A protein surface built largely from β-strands poses a mixed chemical problem. Its backbone carries polar groups, its side chains range from oily to charged, and a binder must compensate for whatever water it displaces. Here the surface belongs to a PhnB-like domain-containing protein from Bacillota, and the candidate partner is an 82-residue minibinder. All structures and binding changes below are computational predictions, not observations.

The target sequence is: MPILIPTFNFSGKCEEALKLYQKAFDAKLLCMLRYSDADKRDYHWELTEEQKKYVYHSELLIGNQRIMLSDNIDVPFMTSYATFLTVIFDTKEEVQKAYDVLKENSTTIYPLDSTTYSSCRVVFIDKFGFRWGLMTEQTER

The starting binder is: SDGVLIVDDKGYEGLTPREKLEKLKELYKNAKNVSKAMRRGFLSLLRRKAKKYKKELDKTDPEAGKEIEELYKEIEKDLKNS

Folding the sequences together gives this model.
Amino acid sequence: MPILIPTFNFSGKCEEALKLYQKAFDAKLLCMLRYSDADKRDYHWELTEEQKKYVYHSELLIGNQRIMLSDNIDVPFMTSYATFLTVIFDTKEEVQKAYDVLKENSTTIYPLDSTTYSSCRVVFIDKFGFRWGLMTEQTER
Amino acid sequence: SDGVLIVDDKGYEGLTPREKLEKLKELYKNAKNVSKAMRRGFLSLLRRKAKKYKKELDKTDPEAGKEIEELYKEIEKDLKNS
Repeated sequence: MPILIPTFNFSGKCEEALKLYQKAFDAKLLCMLRYSDADKRDYHWELTEEQKKYVYHSELLIGNQRIMLSDNIDVPFMTSYATFLTVIFDTKEEVQKAYDVLKENSTTIYPLDSTTYSSCRVVFIDKFGFRWGLMTEQTER
Repeated sequence: SDGVLIVDDKGYEGLTPREKLEKLKELYKNAKNVSKAMRRGFLSLLRRKAKKYKKELDKTDPEAGKEIEELYKEIEKDLKNS
């Protein structure tokens, strides 16, 4: 059976993102491998000392969902927010906490508010250019 | 206590040979936490580190040299079974 794992690429800021997402989501860091320990056959250029510290591969656990994160430092890439991740929390307080951590230098798309299907939802683009939706799963009365 | 699997040569600076062995054992114990798709690559890296450290340990702590040889064999077995 296939397994779907959301994957994030950064341009040298992956470790910063790992720290921020751990704080925002109470995520568990499962592994991190730097370029200095990666198989040299996996890249085609000489690493600078700074690049050796960049993240070749990492994994976080957000609730029960694994995500993968790495620095892609050999080609330019563009971010797009037509595809994004939604994180569903049990409580408004959890949504607020995660958003309070992530909102600095973010761009708001839909401000923190209720909807017909969620007591608390926000949609924004974080400082790394990734779009998130944070919400409760159900309405509160 | 289930630890984070961080493989980083910088984290080994200043460690004694025995401490390097114990850290490698912990990393191996936690290798199951790596996604199945990537686990083989991490096990191969741990095997490489075990071989590297065995050379140092055989000179400085022969008991630890035997321990890391056992670890190397366990990693090899897992790699053949994966």

Each round mutates the template, meaning the best binder so far. The first template has no reliably modelled position on the target.

## Round 1

For Leu5Glu + Met38Lys, the predicted outcome against the template is a loss. Both mutations put charge in place of a hydrophobic side chain, one on the binder's first strand and one in a loop. Neither binder docks reliably, so no contact can be blamed.

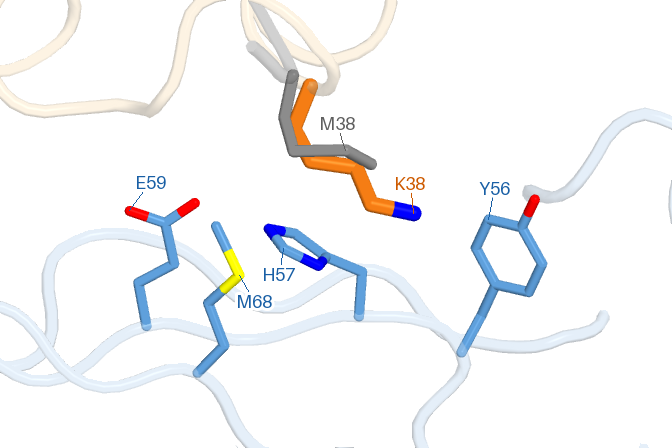
Met38Lys near target Tyr56, His57, Glu59 and Met68, with the old side chain gray, the new one orange and target residues blue. Only one of the repeated predictions is pictured each time, with dashes for its possible hydrogen bonds; the text counts only contacts that most of the models share.

## Round 2

With Ile6Phe + Asp9Ser, the binder is predicted to bind more weakly than the template. The strand acquires an aromatic ring and the first helix loses a negative charge. The docking remains uncertain and offers no explanation.

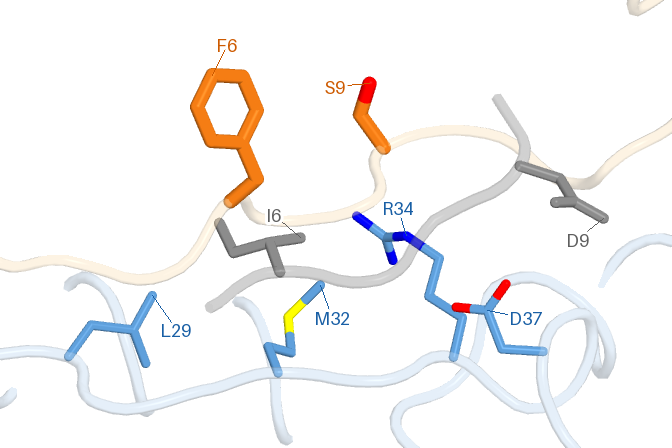
Ile6Phe + Asp9Ser with target Leu29, Met32, Arg34 and Asp37.

## Round 3

The modelled affinity conferred by Leu45Gln trails that of the template. A polar amide replaces a hydrocarbon in the third helix, but there is still no dependable complex to interpret.

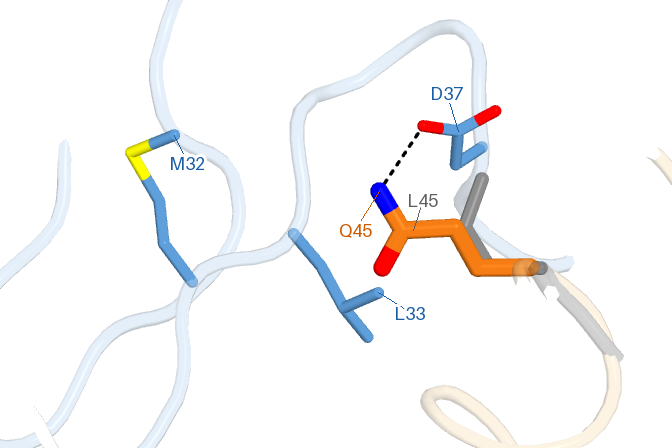
Leu45Gln with target Met32, Leu33 and Asp37, the old binder overlaid on the new pose.

## Round 4

Asp8Asn, compared with the template, yields a predicted loss. This loop residue keeps its shape and gives up its charge. With neither binder clearly placed, the cause is unknown, and the starting sequence remains the template.

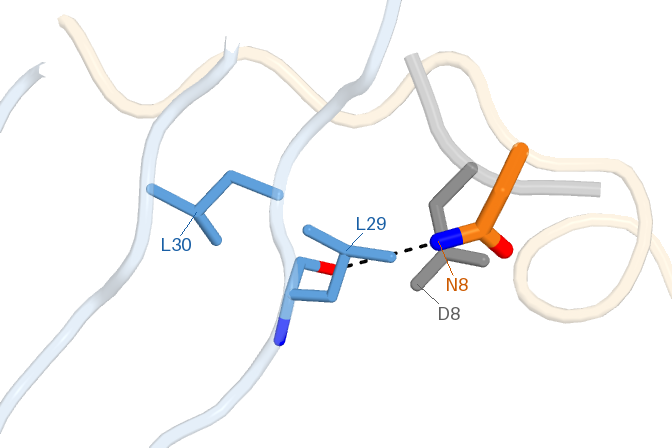
Asp8Asn with target Leu29 and Leu30, the old binder superposed on the new pose.

## Round 5

Carrying Gly41Met, the binder is predicted to bind far more strongly than the template. A well-defined complex appears, in which Met41, on the third helix, lies against target Leu33, Tyr56 and His57. Glycine has no side chain to offer, whereas methionine is flexible and nonpolar enough to fit among aliphatic and aromatic neighbors. It probably supplies a missing anchor, and may also steady the helix. This becomes the template.

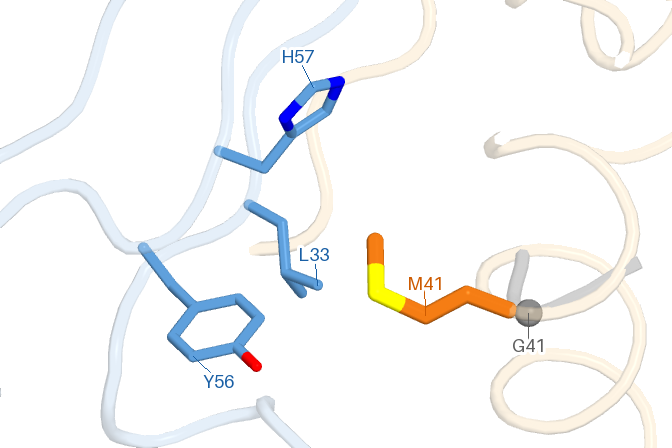
Gly41Met with target Leu33, Tyr56 and His57.

## Round 6

The computed affinity conferred by Asp8Glu + Met38Gln falls below the template's. Asp8 both rests against target Arg34 and forms a salt bridge with it; the longer Glu8 keeps only the bridge. Gln38 meets target His57 as methionine does, but is more polar. Either looser packing or the cost of burying an amide could be responsible.

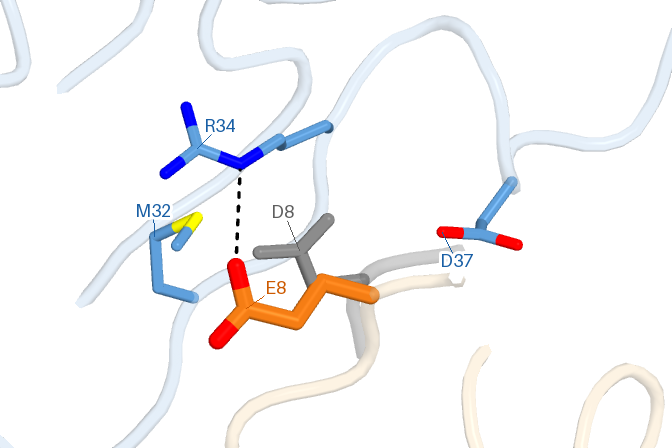
Asp8Glu with target Met32, Arg34 and Asp37.

## Round 7

For Val4Asn + Val7Ala, the predicted result is a large loss, and the docking becomes uncertain again. In the template, Val4 touches target Leu29, while Val7 lies against target Leu33 and Asp37 and makes a backbone hydrogen bond to target Met32. Both mutations remove nonpolar surface, and alanine also favors strands less than valine does. Their separate shares cannot be judged.

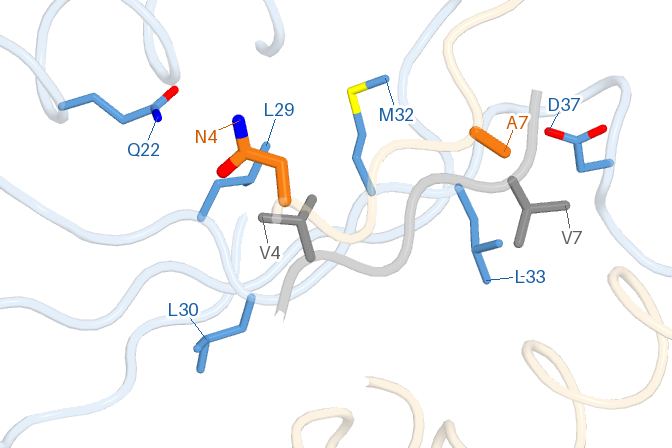
Val4Asn + Val7Ala with target Leu29, Leu30, Met32, Leu33 and Asp37.

## Round 8

With Asp9Ser + Met38Tyr, the binder is expected to bind more strongly than the template. Asp9 holds its negative charge close to target Asp37. Ser9 removes that repulsion, keeps the backbone hydrogen bond and adds one from its side chain. Tyr38 retains the contact with target His57 and extends to target Met68, as a broad ring can. An unfavorable approach of binder Arg48 to target Arg41 also disappears.

Either mutation could account for the gain, and both enter the template. Asp9Ser was also part of the loss in round 2, but with another partner and no settled complex.

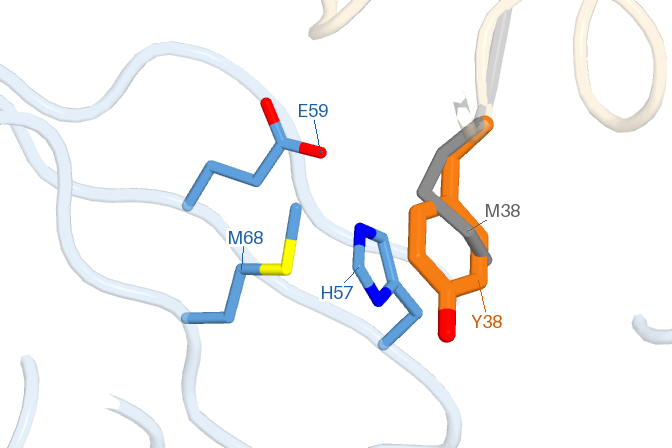
Met38Tyr with target His57, Glu59 and Met68.

## Round 9

The predicted affinity conferred by Ser35Ile is lower than the template's. Ser35, in a loop, hydrogen-bonds to target Glu59 through both backbone and side chain, and touches target Arg66. Isoleucine adds packing against target Ile5 and Glu59 but gives up the side-chain bond, while binder Phe42 loses touch with target Met32. Beside a carboxylate, a small hydroxyl appears to be worth more than extra hydrocarbon.

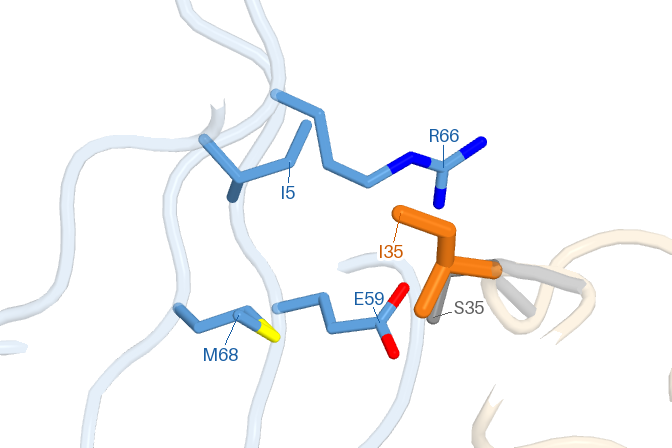
Ser35Ile with target Ile5, Glu59, Arg66 and Met68.

## Round 10

Asp2Met + Leu5Arg produces a large predicted loss against the template, leaving no reliable docking. Asp2 has no persistent target contact in this template. Leu5, however, pairs its backbone with target Leu30 and Met32 and sets its side chain against target Cys31. A charge in that nonpolar setting is the likelier culprit, although it is not tested alone.

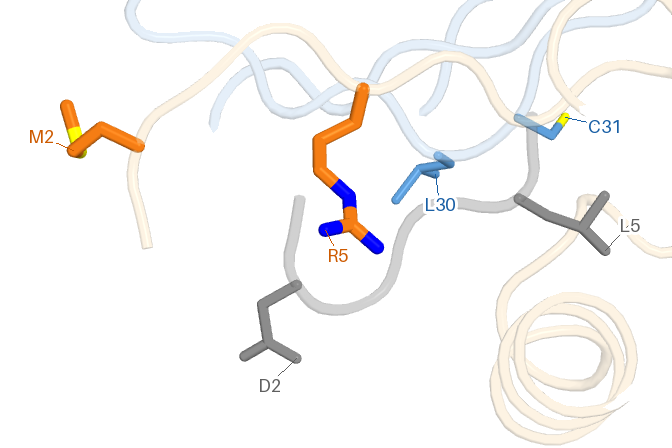
Asp2Met + Leu5Arg with target Leu30 and Cys31, the variant overlaid on the earlier design's pose.

## Round 11

Bearing Val34Leu + Leu45Asp, the binder is predicted to bind far more weakly than the template, and its placement becomes doubtful. Val34 normally contacts target Cys31, and Leu45 contacts target Leu33. Aspartate is a poor partner for a leucine, and the larger Leu34 may crowd its site. Either could undo the fit.

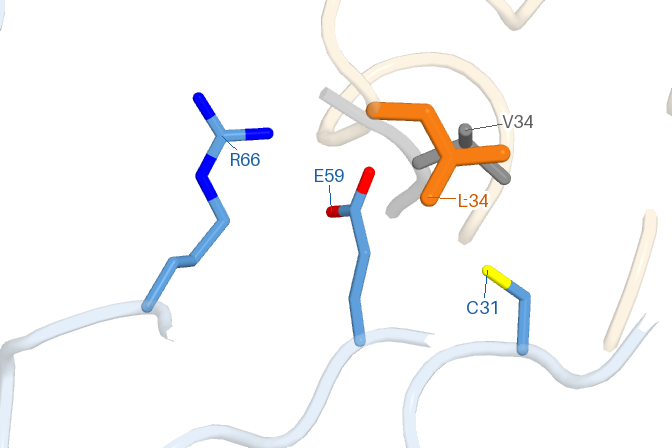
Val34Leu with target Cys31, Glu59 and Arg66.

## Round 12

The modelled affinity conferred by Val4Pro + Leu5Val exceeds that of the template. Locally, little changes: Pro4 keeps the contact with target Leu29 but drops that with target Leu30, and Val5 preserves leucine's backbone pairing and its contact with target Cys31.

The additions lie farther along, where binder Val7 gains a backbone hydrogen bond to target Arg34, and binder Asp8 packs and forms a salt bridge with the same arginine. Proline restricts the backbone and β-branched valine favors strands, so together they may align this segment for longer pairing. Both are carried forward.

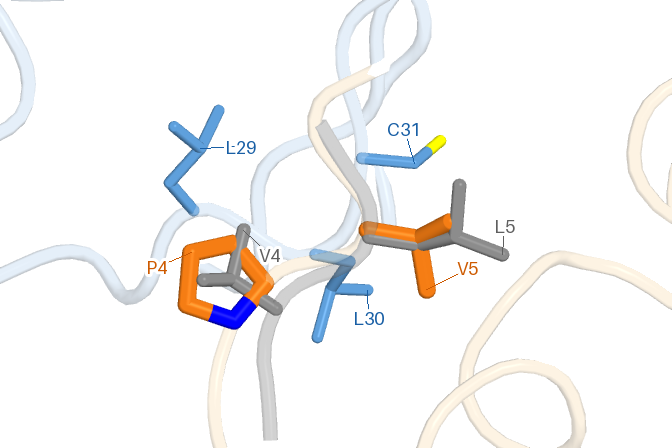
Val4Pro + Leu5Val with target Leu29, Leu30 and Cys31.

## Round 13

For Glu69Leu, the predicted outcome against the template is essentially a wash. This position in the fourth helix makes no lasting target contact with either side chain, consistent with the lack of effect. The template keeps glutamate.

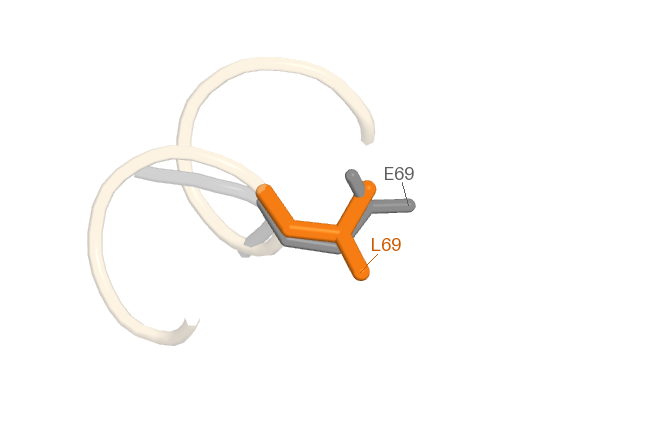
Glu69Leu, with no target residue near enough to be drawn.

## Round 14

With Val34Ser + Phe42Ala, the binder is computed to bind much more weakly than the template, and no dependable complex remains. Phe42, on the third helix, spans target Cys31, Met32, Leu33 and His57, while Val34 also covers target Cys31. Shrinking one and making the other polar probably strips too much from a shared hydrophobic patch.

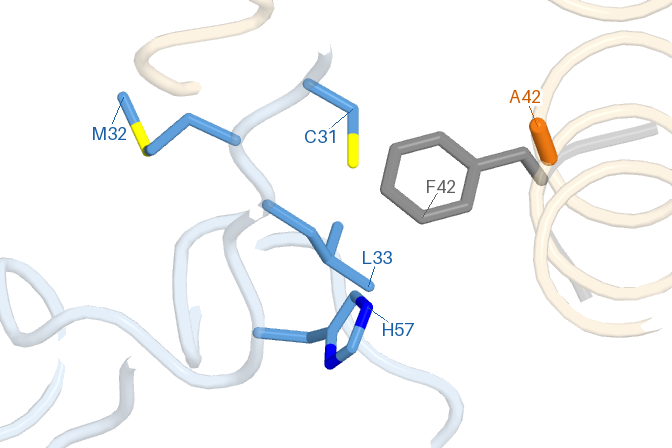
Phe42Ala with target Cys31, Met32, Leu33 and His57, the variant superposed on the earlier design's pose.

## Round 15

The expected affinity conferred by Val7Leu + Phe42Ala trails the template's. Leu7 reproduces valine's contacts, and binder Asp8 gains a backbone hydrogen bond to target Asp37, but Ala42 makes no sustained contact. The missing ring is the most plausible cause. The loss is milder than in round 14, suggesting that Val34 helps hold the complex, though Leu7 might also compensate.

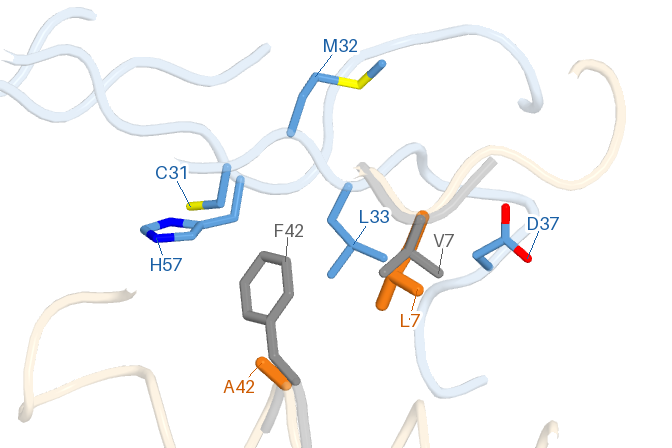
Val7Leu + Phe42Ala with target Cys31, Met32, Leu33, Asp37 and His57.

## Round 16

Asp8Glu + Ser9Lys gives a predicted loss relative to the template. Glu8 only grazes target Arg34 and Asp37, and the salt bridge is gone. Lys9, despite being opposite in charge to target Asp37, keeps only the backbone hydrogen bond to it. Binder Ile6 also leaves target Leu29, and binder Val7 loses its backbone pairing with target Met32 and Arg34. The longer side chains seem to unsettle the neighboring strand.

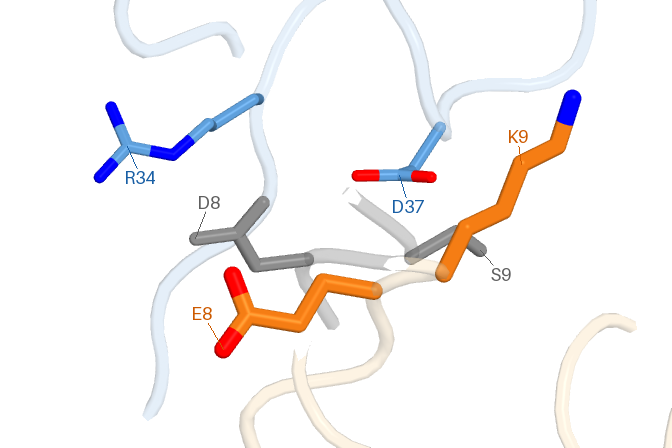
Asp8Glu + Ser9Lys with target Arg34 and Asp37.

## What the site favors

The best design is the template from round 12, carrying Val4Pro + Leu5Val + Asp9Ser + Met38Tyr + Gly41Met. It has a confidently modelled interface and is predicted to bind far better than the starting binder.

Its sequence is: SDGPVIVDSKGYEGLTPREKLEKLKELYKNAKNVSKAYRRMFLSLLRRKAKKYKKELDKTDPEAGKEIEELYKEIEKDLKNS

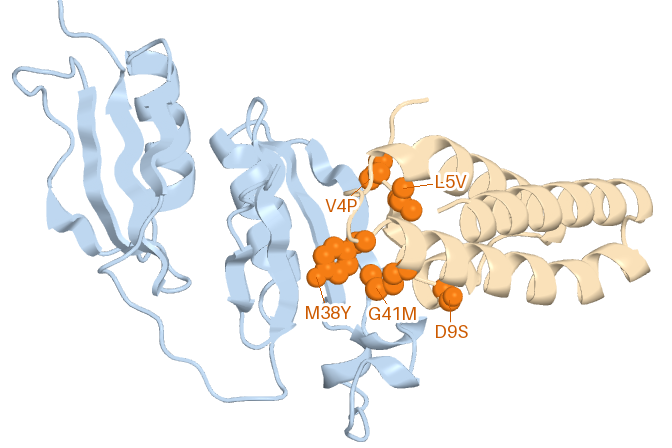
The whole final complex, with the target pale blue, the binder pale orange and side chains that differ from the start as orange spheres.

The predictions favor a binder that pairs a strand with the target's backbone at Leu30, Met32 and Arg34. Valines at binder positions 5 and 7 suit this, with Pro4 and Ile6 against target Leu29. Alongside, they favor substantial nonpolar cover over target Cys31, Leu33, Tyr56, His57 and Met68. The binder's Met41 is the best-established anchor, joined by Val34, Leu45 and the aromatic rings of Tyr38 and Phe42.

Around this core, short polar side chains fare best: binder Asp8 for target Arg34, Ser9 for target Asp37, and Ser35 for target Glu59. The final model also has salt bridges from binder Asp2, Arg48 and Lys49 to target Lys28, Asp39 and Asp37, respectively, although none is tested on its own.

Much of the evidence comes from paired mutations. With that caution, the predictions argue against charging or shrinking the nonpolar contact residues, lengthening the side chains at binder positions 8 and 9, and trading the hydroxyl at position 35 for hydrophobic bulk.